User: The target is a cupin domain-containing protein from the Terrabacteria group.
Target sequence: MTKVVQTAGRDALGTESPTSHGGIFGLGGPNDAYAQYFTGQSYLNPLTDPAQTQFIANVTFEPGCRNNWHIHHAEDGGGQILLVTDGEGWYQEWGQPARRLLPGDVVVIPANVKHWHGAAADSWMSHVAFEAPGTACANEWCEPVTDEEYAALSLQ
Starting binder, a 79-residue minibinder: DDDDDDDELFARFAAFFFFFGFYSHLNLSGLSRKERLRVLYDRFEKGLENYLKHTGEPDPEIVYMFEESLEEVRRRIEQ

Folding the sequences together gives this model.
């Protein structure tokens, strides 16, 4: 049994802290080391040991948090796969309208395409992420998604 | 605490590999400490090479992070 009736309205985990917002794979720790590539607060929870297998992580974004524009470079294949598990967010490729992200969505981010993703203004968002197979891969981090660009999403 | 320090190093570099997109499977099974560190070093070298190859105007901060990681791994190999 995963849920217990609570006298204070707490869930089965007994907390209403930010740790409850990581979804079923967990919040992990604040992404301080790479905060310069995000507007707002994000969290990283490694789910696998990269010394043993494919690196997979859960990434959580606070409301309004998003990463910078960036590119997953590859000569062949590449890109990144997101499995949205909790909350609501946005994904946008350069020059295209943004798309809403909801739990159950699978985002196949193509290599060599400038894009960003993050949470909606009024919601946390979590997704599992891992690299798609590719050759000669590397990421390029570009400019922030400005507050003006981000606010405009509500008008599209 | 030399092996414990290496465990923290590998964990920290997992996040680095994730953010800089050059990571695939490491096959470290059966490797000695120095062999594991050498695999990491080679992967960072290749990662930097790939970054520079793809990026017309490399970000000096990113290059610095690669170079600092390479130096840290090299230092541990020489311990």
């Amino acid at each position: 049994m995963t849920k217990v009736v609570q006298t204070a309205g707490r869930d089965a985990l007994g907390t209403e802290s930010p740790t409850s917002h990581g979804g079923i794979f967990g919040l992990g720790g604040p992404n301080d080391a790479y905060a310069q590539y995000f507007t707002g607060q994000s969290y990283l929870n490694p789910l696998t040991d990269p010394a043993q297998t494919q690196f997979i992580a859960n990434v959580t974004f606070e409301p309004g948090c998003r990463n910078n524009w960036h590119i997953h470079h590859a000569e062949d294949g590449g890109g990144q796969i997101l499995l949205v598990t909790d909350g609501e967010g946005w994904y946008q490729e350069w020059g295209q309208p943004a798309r809403r992200l909801l739990p159950g969505d699978v985002v196949v981010i193509p290599a060599n395409v400038k894009h960003w993703h993050g949470a909606a203004a009024d919601s946390w968002m979590s997704h599992v992420a891992f690299e798609a197979p590719g050759t000669a891969c590397a990421n390029e981090w570009c400019e922030p998604v400005t507050d003006e660009e981000y606010a405009a999403l509500s008008l599209q | 605490d030399d092996d414990d320090d290496d465990d923290e190093l590998f964990a920290r570099f997992a996040a680095f590999f994730f953010f800089f997109g050059f990571y695939s499977h490491l096959n470290l099974s059966g490797l000695s400490r120095k062999e594991r560190l050498r695999v990491l070093y080679d992967r960072f070298e290749k990662g930097l090479e790939n970054y520079l190859k793809h990026t017309g105007e490399p970000d000096p901060e990113i290059v610095y992070m690669f170079e600092e990681s390479l130096e840290e791994v090299r230092r541990r190999i020489e311990q």
Structures and outcomes here are computed, not measured: each change in binding reflects the interface score a structure prediction model gives that variant.

The first mutant combines F22N, S24G, G47S and N50A. In the binder's loop after helix 1, Phe22 grazes target Cys137 and Ser24 touches nothing steadily. On helix 2, Gly47 skims target Ala138, while Asn50 packs against target Ala136 and its side chain hydrogen-bonds to the backbone of Cys137. Can this mutant be regarded as beneficial for engagement of the target?

Advisor: Yes, it is predicted to be beneficial, so all four mutations enter the reference. Asn22 now packs on target Cys137 and its backbone hydrogen-bonds to Glu131. Ala50 keeps the Ala136 packing but loses the hydrogen bond; Gly24 and Ser47 make only slight contacts. A small polar residue may suit the surroundings of Glu131 better than a bulky phenylalanine, though the four mutations are not separated.

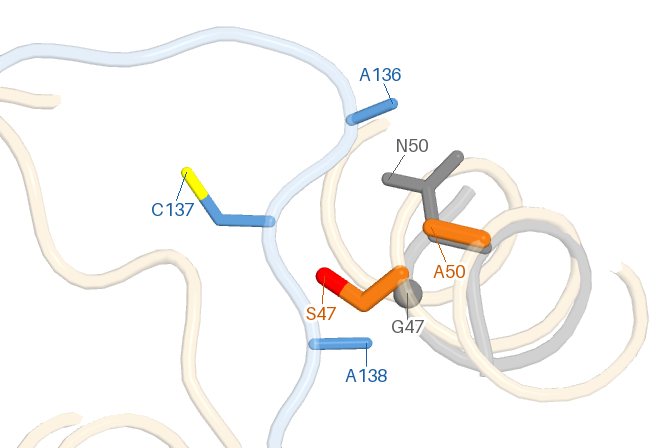
N50A and G47S beside target Ala136, Cys137 and Ala138, with old side chains in gray, new ones in orange and target residues in blue. Only one of the repeated predictions is pictured each time, with dashes for its possible hydrogen bonds; the text goes by what most predictions agree on, which may be fewer bonds.

User: Next come F20L, L26E and Y51D. Phe20, on helix 1, packs on target Tyr34, Tyr37 and Trp141 and shares a backbone-to-backbone hydrogen bond with Asn139. Leu26, in the loop, brushes target Pro50. Tyr51, on helix 2, lightly touches target Ala138, Asn139 and Glu140. Say whether this mutant raises binding.

Advisor: It doesn't; predicted binding drops sharply, and the reference stays as it was. The model no longer settles on a reliable placement for the binder, so the new contacts cannot be read. One plausible factor is charge: Asp51 would put an acid near the target's Glu140. The loss of Phe20's aromatic ring could matter too.

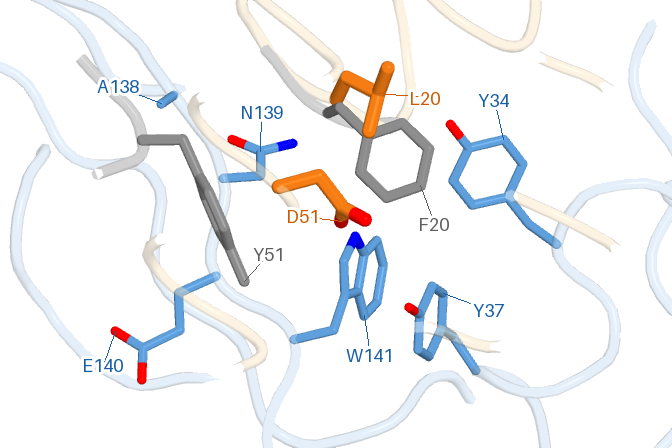
F20L and Y51D, with target Tyr34, Tyr37, Ala138, Asn139, Glu140 and Trp141.

User: Now F10L with G56K. Phe10, early in helix 1, only skims target Pro50, and Gly56, in the loop between helices 2 and 3, has no lasting contact. Evaluate how this mutant affects the binder compared with the reference.

Advisor: It probably outperforms the reference, and both mutations are carried forward. Leu10 packs on target Pro50 and Ala51, whereas Lys56 still finds no steady partner. The extra hydrophobic contact at position 10 is a likely reason, but the pair was not split, so Lys56 cannot be ruled out.

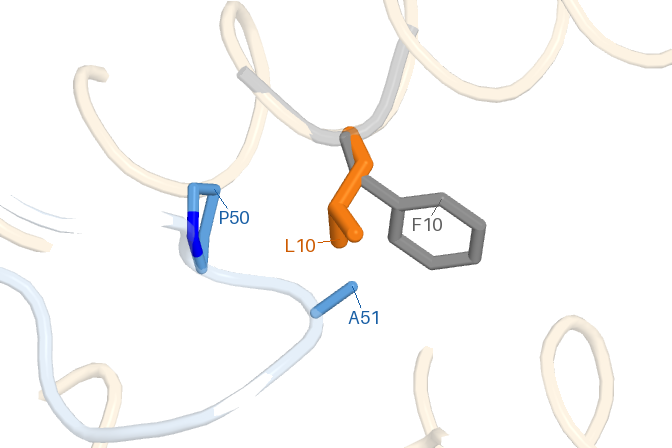
F10L against target Pro50 and Ala51.

User: The following mutant carries L10M, L28N and S47A. Leu10 packs on target Pro50 and Ala51. Leu28, in the loop, packs on Ala51 and pairs with it through a backbone-to-backbone hydrogen bond. Ser47, on helix 2, skims target Cys137 and Ala138. What's the effect on binding to the target?

Advisor: Negative, and strongly so by prediction; the reference is unchanged. The binder's placement becomes unreliable, leaving no new contacts to interpret. L28N swaps a hydrophobic side chain for a polar one facing Ala51, which may be unfavorable, but any of the three mutations could contribute.

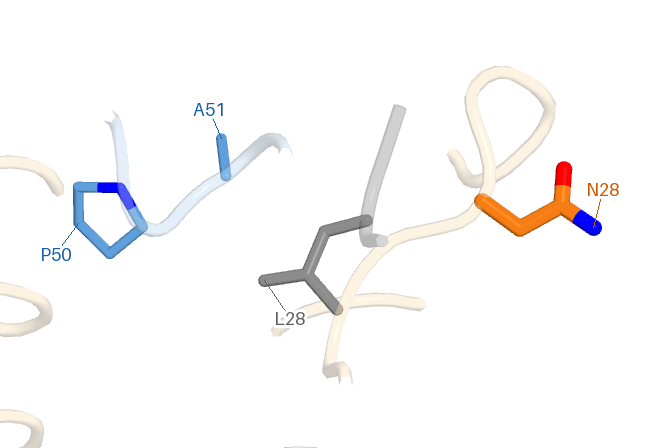
L28N laid onto the earlier design's pose, with target Pro50 and Ala51.

User: Consider F16H and E61S. Phe16, on helix 1, hydrogen-bonds to target Tyr34 through its backbone. Glu61, on helix 3, just reaches target Gln36. How would you describe the impact on binding?

Advisor: Negative, most likely, and by a large margin, so neither mutation is kept. Yet His16 retains the backbone hydrogen bond to Tyr34, and its side chain adds another along with packing. Ser61 still only brushes Gln36. Elsewhere, binder Asn22 loses its contacts with target Glu131 and Ala132. The local contacts at position 16 do not explain so large a predicted fall.

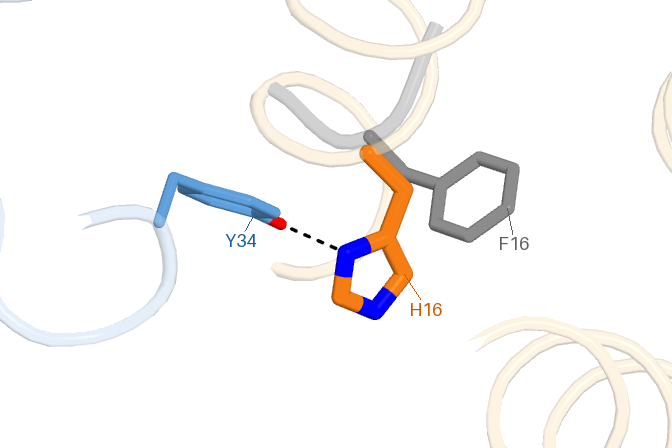
F16H beside target Tyr34.

User: Next, A11L, A15I and H25G. On helix 1, Ala11 grazes target Pro50, and Ala15 lightly touches Tyr34, Leu44 and Phe55. In the loop, His25 brushes target Gln54. Summarise the binding consequence of this variant for the target.

Advisor: Enhanced binding, by prediction; all three mutations join the reference. Leu11 packs on target Pro46, and Ile15 packs firmly on Tyr34, Leu44 and Phe55. Gly25 makes only passing contact with Gln54 and Pro133. Added hydrophobic surface at 11, 15 or both may explain the gain, but the mutations arrive together.

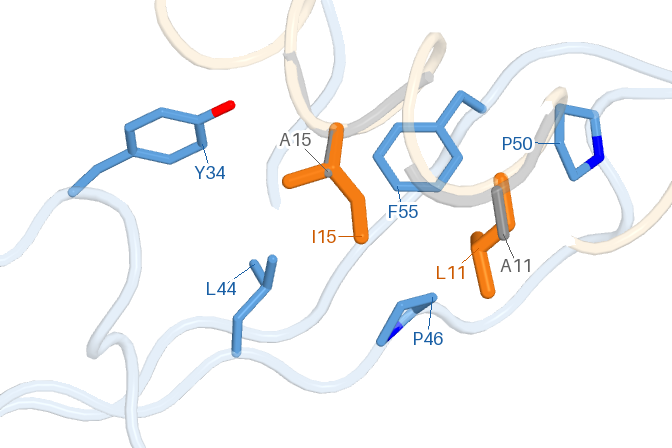
A15I and A11L among target Tyr34, Leu44, Pro46, Pro50 and Phe55.

User: Against that reference, take L28F, Y51V and E61Q. Leu28 lightly touches target Pro50 and Ala51, Tyr51 packs on Ala138 and Asn139, and Glu61 skims Gln36. Can this mutant be regarded as beneficial for engagement of the target?

Advisor: No, it is predicted to be detrimental, and the reference stands. Phe28 does pack on target Ala51, but Val51 keeps only Ala138, and Gln61 loses its light contact. Hydrogen bonds from binder Ser29 to Ala51 and from Ser47 to Cys137 also vanish. Valine's smaller size may cost useful surface at position 51, although the mutant does not isolate it.

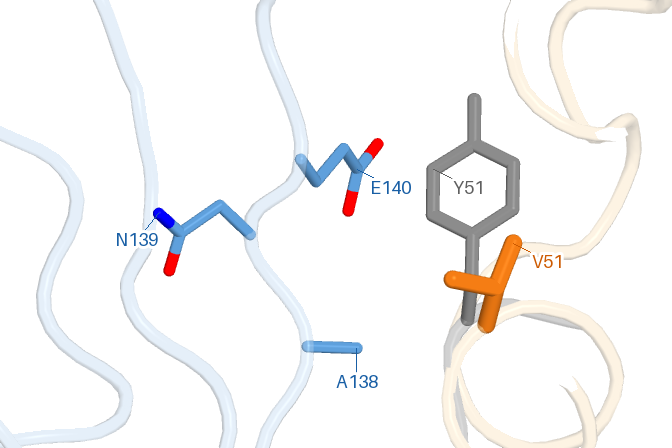
Y51V near target Ala138, Asn139 and Glu140.

User: Now L10F, I15R, F19I and K53V. Leu10 packs on target Pro50 and Ala51; Ile15 on Tyr34, Leu44 and Phe55. Phe19, also on helix 1, packs on Tyr34 and Phe38, with backbone hydrogen bonds to Asn139 and Trp141. Lys53, on helix 2, forms a salt bridge with target Glu75. Say whether this mutant raises binding.

Advisor: It doesn't; predicted binding is flat, and the reference is retained. Phe10 keeps both partners, while Arg15 holds only Leu44. Ile19 keeps its backbone hydrogen bonds and packs on Tyr34, Tyr37 and Trp141. Val53, uncharged, loses the salt bridge. New backbone hydrogen bonds from the binder's loop to target Gln52 and Gln54 may offset these losses.

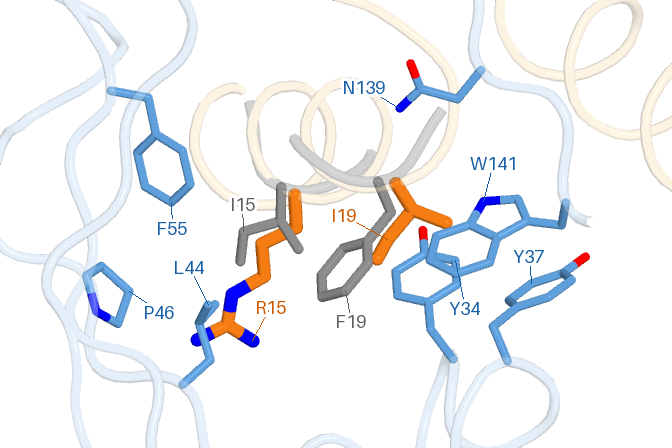
F19I and I15R, with target Tyr34, Tyr37, Leu44, Pro46, Phe55, Asn139 and Trp141.

User: What about F17I, F19L, S29N and Y51A together? Phe17, on helix 1, grazes target Glu131 and Asn139. Phe19 has the contacts just described for the reference. Ser29, in the loop, packs on Gln52 and shares a backbone-to-backbone hydrogen bond with Ala51. Tyr51 packs on Ala138 and Asn139. Evaluate how this mutant affects the binder compared with the reference.

Advisor: It probably underperforms the reference by a wide margin, so nothing is carried forward. No dependable placement emerges, and the new contacts stay unknown. Y51A removes a large side chain that packs on the target, a possible contributor, but the result cannot be pinned on one mutation.

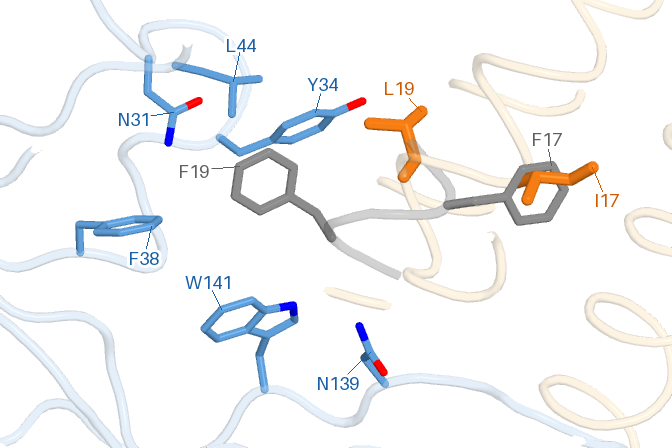
F19L and F17I laid onto the earlier pose, with target Asn31, Tyr34, Phe38, Leu44, Asn139 and Trp141.

User: Try N22G, G24S, S29A and H54R. Asn22 packs on target Glu131 and Cys137, and its side chain hydrogen-bonds to the backbone of Ala132. Gly24 brushes Gln54, Glu131 and Pro133. Ser29 contacts Ala51 and Gln52, and His54, on helix 2, packs on His73. What's the effect on binding to the target?

Advisor: Neutral, by prediction; the reference remains. Gly22 keeps only a backbone hydrogen bond to Glu131. Ser24 gains packing and a backbone hydrogen bond there, plus a side-chain hydrogen bond to the backbone of Gly134. Ala29 preserves both of serine's contacts, and Arg54 packs on His73 and Glu75. Gains at 24 and 54 may balance the loss at 22.

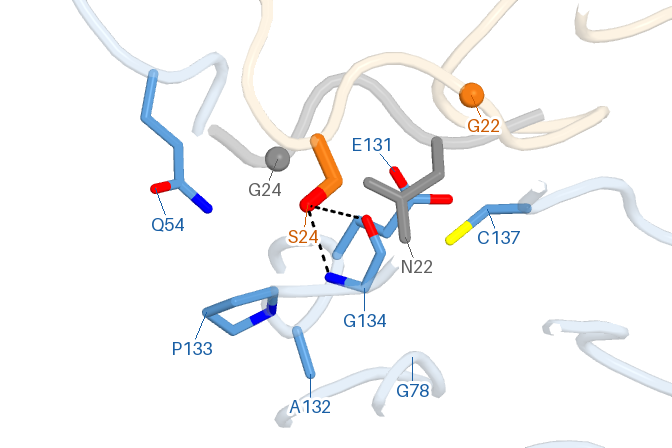
N22G and G24S near target Gln54, Gly78, Glu131, Ala132, Pro133, Gly134 and Cys137.

User: A smaller change: I15A with G24S. Ile15 packs on target Tyr34, Leu44 and Phe55, and Gly24 skims Gln54, Glu131 and Pro133. How would you describe the impact on binding?

Advisor: Negligible, most likely, and the reference is kept. Ala15 only brushes the same three target residues, while Ser24 packs on Glu131 and adds a backbone hydrogen bond to it. Binder Phe16 and Phe18 also gain backbone hydrogen bonds to the target, which may compensate for the smaller side chain at 15.

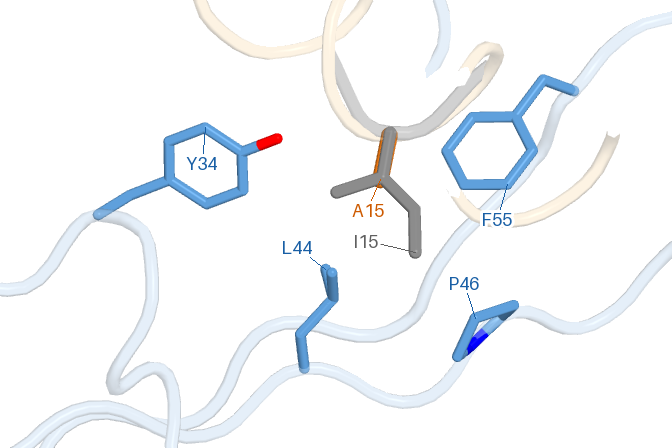
I15A near target Tyr34, Leu44, Pro46 and Phe55.

User: Next, F20Y, S29R and K56E. Phe20 packs on target Tyr34, Tyr37 and Trp141 and pairs with Asn139 backbone to backbone. Ser29 packs on Gln52 and pairs with Ala51 the same way. Lys56 barely reaches Glu140. Summarise the binding consequence of this variant for the target.

Advisor: Unaltered binding, by prediction; the reference holds. Tyr20 keeps every contact of the phenylalanine and adds a hydrogen bond to target Tyr37. Arg29 keeps the backbone pairing but loses Gln52, and Glu56 touches nothing steadily. Tyrosine probably works at position 20 because it preserves the aromatic ring.

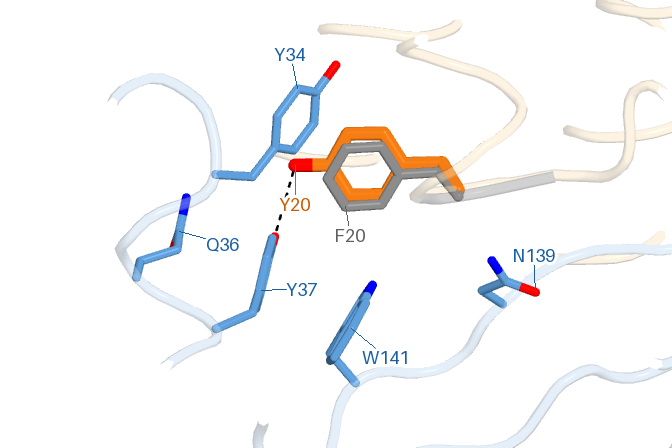
F20Y among target Tyr34, Gln36, Tyr37, Asn139 and Trp141.

User: Now Y23M and T55V. Tyr23, in the loop, packs on target Pro50 and Phe55; its side chain hydrogen-bonds to the backbone of Pro50, and its own backbone to Glu131. Thr55, just after helix 2, packs on Glu140. Can this mutant be regarded as beneficial for engagement of the target?

Advisor: No, it is predicted to be inconsequential, so the reference does not change. Met23 retains only the backbone hydrogen bond to Glu131, and Val55 still packs on Glu140. Methionine lacks tyrosine's hydroxyl, which fits the lost side-chain hydrogen bond, but the contacts do not show why losing so much at 23 costs nothing.

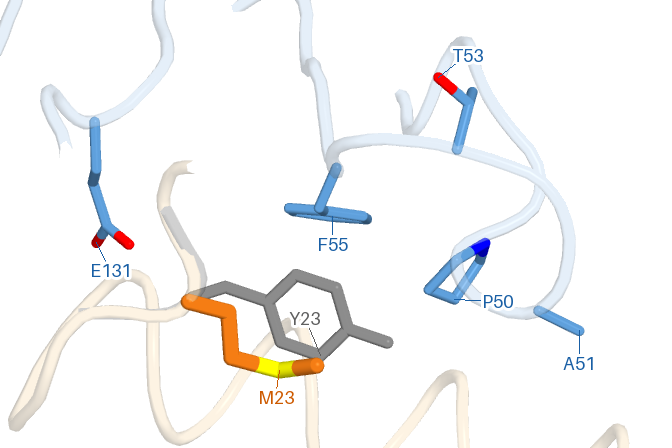
Y23M with target Pro50, Ala51, Thr53, Phe55 and Glu131.

User: Consider three neighbors on helix 1: F17Y, F18V and F20Y. Phe17 grazes target Glu131 and Asn139. Phe18 packs on Leu44, Phe55, Ala57, Val59 and Ala129. Phe20 packs on Tyr34, Tyr37 and Trp141 and pairs with the Asn139 backbone. Say whether this mutant raises binding.

Advisor: It doesn't; predicted binding falls steeply, and the reference survives intact. The model loses confidence in where the binder sits. Valine is much smaller than phenylalanine, so F18V may leave the hydrophobic patch poorly filled. F20Y was tolerated in another combination, which makes it a less likely sole cause.

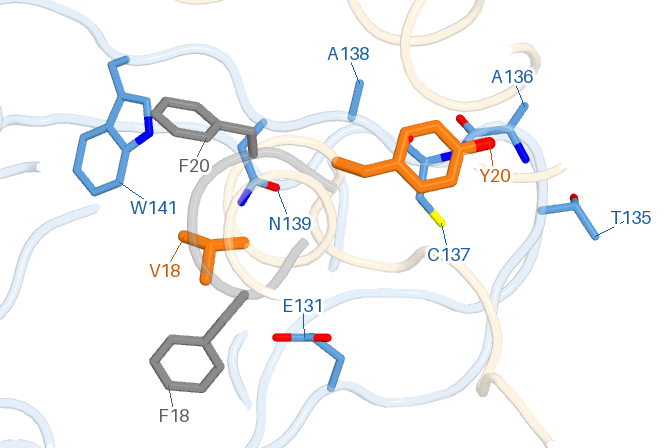
F18V and F20Y laid onto the earlier pose, with target Glu131, Thr135, Ala136, Cys137, Ala138, Asn139 and Trp141.

User: Take L10E, A14S, N22H and S29P. Leu10 packs on target Pro50 and Ala51, and Ala14, also on helix 1, on Pro50 and Phe55. Asn22 contacts Glu131, Ala132 and Cys137. Ser29 contacts Ala51 and Gln52. Evaluate how this mutant affects the binder compared with the reference.

Advisor: It probably falls far short of the reference, and none of the four is adopted. Glu10 merely brushes its former partners, Ser14 keeps its packing, His22 holds only Cys137, and Pro29 makes no steady contact. Binder Tyr23 also loses its hydrogen bonds to the target. A charged glutamate is a poor match for hydrophobic Pro50 and Ala51, one likely factor among several.

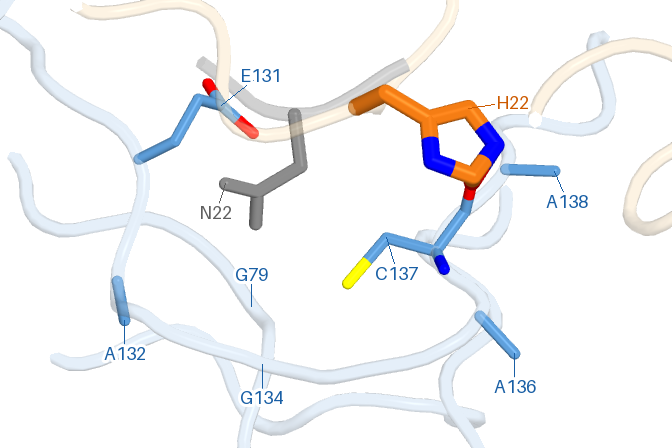
N22H near target Gly79, Glu131, Ala132, Gly134, Ala136, Cys137 and Ala138.

User: Next, F17I, F19M and I62F. Phe17 skims target Glu131 and Asn139. Phe19 packs on Tyr34 and Phe38, with backbone hydrogen bonds to Asn139 and Trp141. Ile62, on helix 3, barely meets Tyr37. What's the effect on binding to the target?

Advisor: Negative, with a large predicted loss; the reference stays. Ile17 loses its light contacts. Met19 keeps both backbone hydrogen bonds and packs on Tyr34 and Trp141, and Phe62 still only grazes Tyr37. Hydrogen bonds from binder Ser29 and Ser47 disappear, but the contacts give no clear reason for so large a drop.

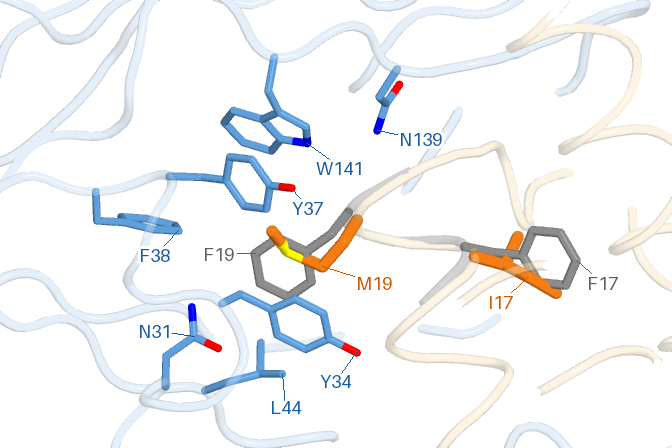
F19M and F17I among target Asn31, Tyr34, Tyr37, Phe38, Leu44, Asn139 and Trp141.

User: Now F18Y, G24K and L28M. Phe18 packs on target Leu44, Phe55, Ala57, Val59 and Ala129. Gly24 brushes Gln54, Glu131 and Pro133, and Leu28 lightly touches Pro50 and Ala51. How would you describe the impact on binding?

Advisor: Negative, most likely, so the reference is left alone. Tyr18 keeps Phe55, Val59 and Ala129 but gives up Leu44 and Ala57. Lys24 grazes only Gly134, and Met28 has no lasting contact. Tyrosine's polar hydroxyl may sit poorly in the hydrophobic patch, though the other two mutations could share the blame.

User: And F19L with N22E? Phe19 packs on target Tyr34 and Phe38 and hydrogen-bonds through its backbone to Asn139 and Trp141. Asn22 packs on Glu131 and Cys137, and its side chain hydrogen-bonds to the Ala132 backbone. Summarise the binding consequence of this variant for the target.

Advisor: Markedly reduced binding, by prediction; the reference is not replaced. The binder's position cannot be assigned reliably. N22E would place a negative charge near the target's own Glu131, so repulsion is a reasonable suspect, but F19L is not excluded.

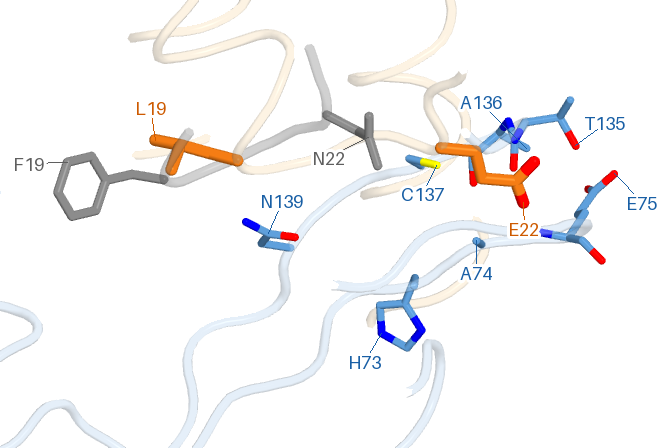
F19L and N22E laid onto the earlier pose, with target His73, Ala74, Glu75, Thr135, Ala136, Cys137 and Asn139.

User: Consider F17L, F18L and F19M. Phe17 grazes target Glu131 and Asn139; Phe18 packs on Leu44, Phe55, Ala57, Val59 and Ala129; Phe19 packs on Tyr34 and Phe38 and holds Asn139 and Trp141 through its backbone. Can this mutant be regarded as beneficial for engagement of the target?

Advisor: No, it is predicted to be inconsequential, and the reference is unchanged. Leu17 still brushes Glu131, and Leu18 now packs on Glu131 instead of its former partners. Met19 packs on Tyr34, Tyr37 and Trp141 and keeps its backbone hydrogen bonds. All three replacements remain hydrophobic, which may be why they are tolerated, though the contacts do not explain why Leu18's lost packing carries no penalty.

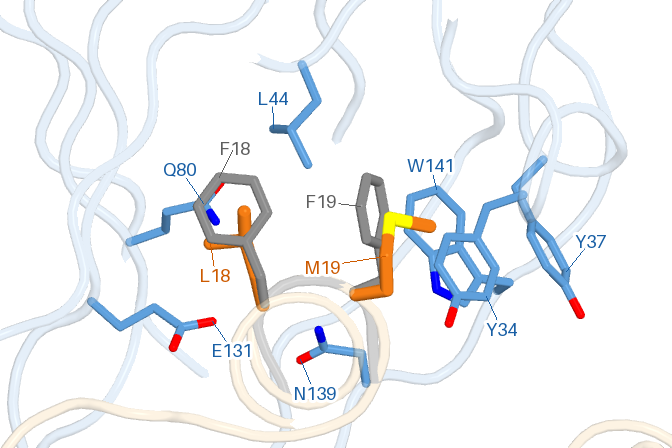
F18L and F19M with target Tyr34, Tyr37, Leu44, Gln80, Glu131, Asn139 and Trp141.

User: Which design is best overall, and what does this target want from a binder?

Advisor: The best is the reference formed when A11L, A15I and H25G joined F10L, G56K, F22N, S24G, G47S and N50A. It is predicted to bind far better than the starting design.
Final binder sequence: DDDDDDDELLLRFAIFFFFFGNYGGLNLSGLSRKERLRVLYDRFEKSLEAYLKHTKEPDPEIVYMFEESLEEVRRRIEQ

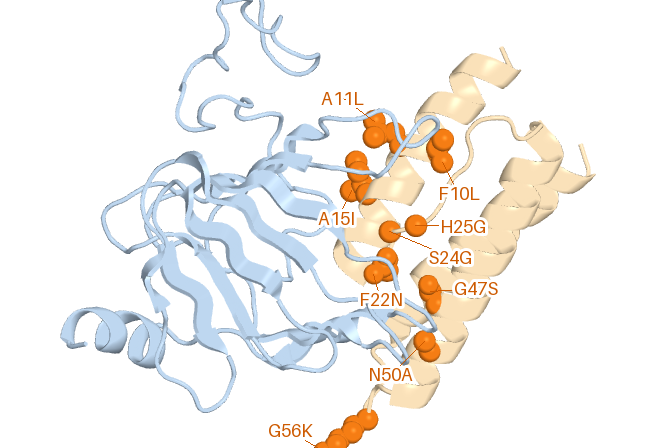
The whole final complex, target pale blue and binder pale orange, with side chains that differ from the start as orange spheres.

The predictions favor a hydrophobic face on helix 1. Position 10 wants a hydrophobic side chain against target Pro50 and Ala51: leucine arrived with a gain and phenylalanine was tolerated, while glutamate appeared in a sharply weaker mutant. Leu11 reaches Pro46 but was never tested alone. Position 15 is forgiving, since alanine and arginine both appeared without predicted loss.

Position 18 faces Leu44, Phe55, Ala57, Val59 and Ala129. Phenylalanine or leucine is the safer choice; valine and tyrosine came only in weaker mutants. Position 19 tolerates isoleucine and, in one of two combinations, methionine, perhaps because its backbone hydrogen bonds to Asn139 and Trp141 persist. Position 20 favors an aromatic ring beside Tyr34, Tyr37 and Trp141. F16H is best avoided, although its contacts do not say why and E61S came with it.

In the loop, position 22 near Glu131 accepts asparagine or glycine, and a new acid there is a risk. At 29, serine, alanine and arginine all keep the backbone pairing with Ala51; proline lost it in a much weaker mutant. On helix 2, Tyr51 merits keeping against Ala138 and Asn139: aspartate, valine and alanine all coincided with losses, though never alone. The Lys53 salt bridge with Glu75 looks dispensable, at least when other contacts can compensate.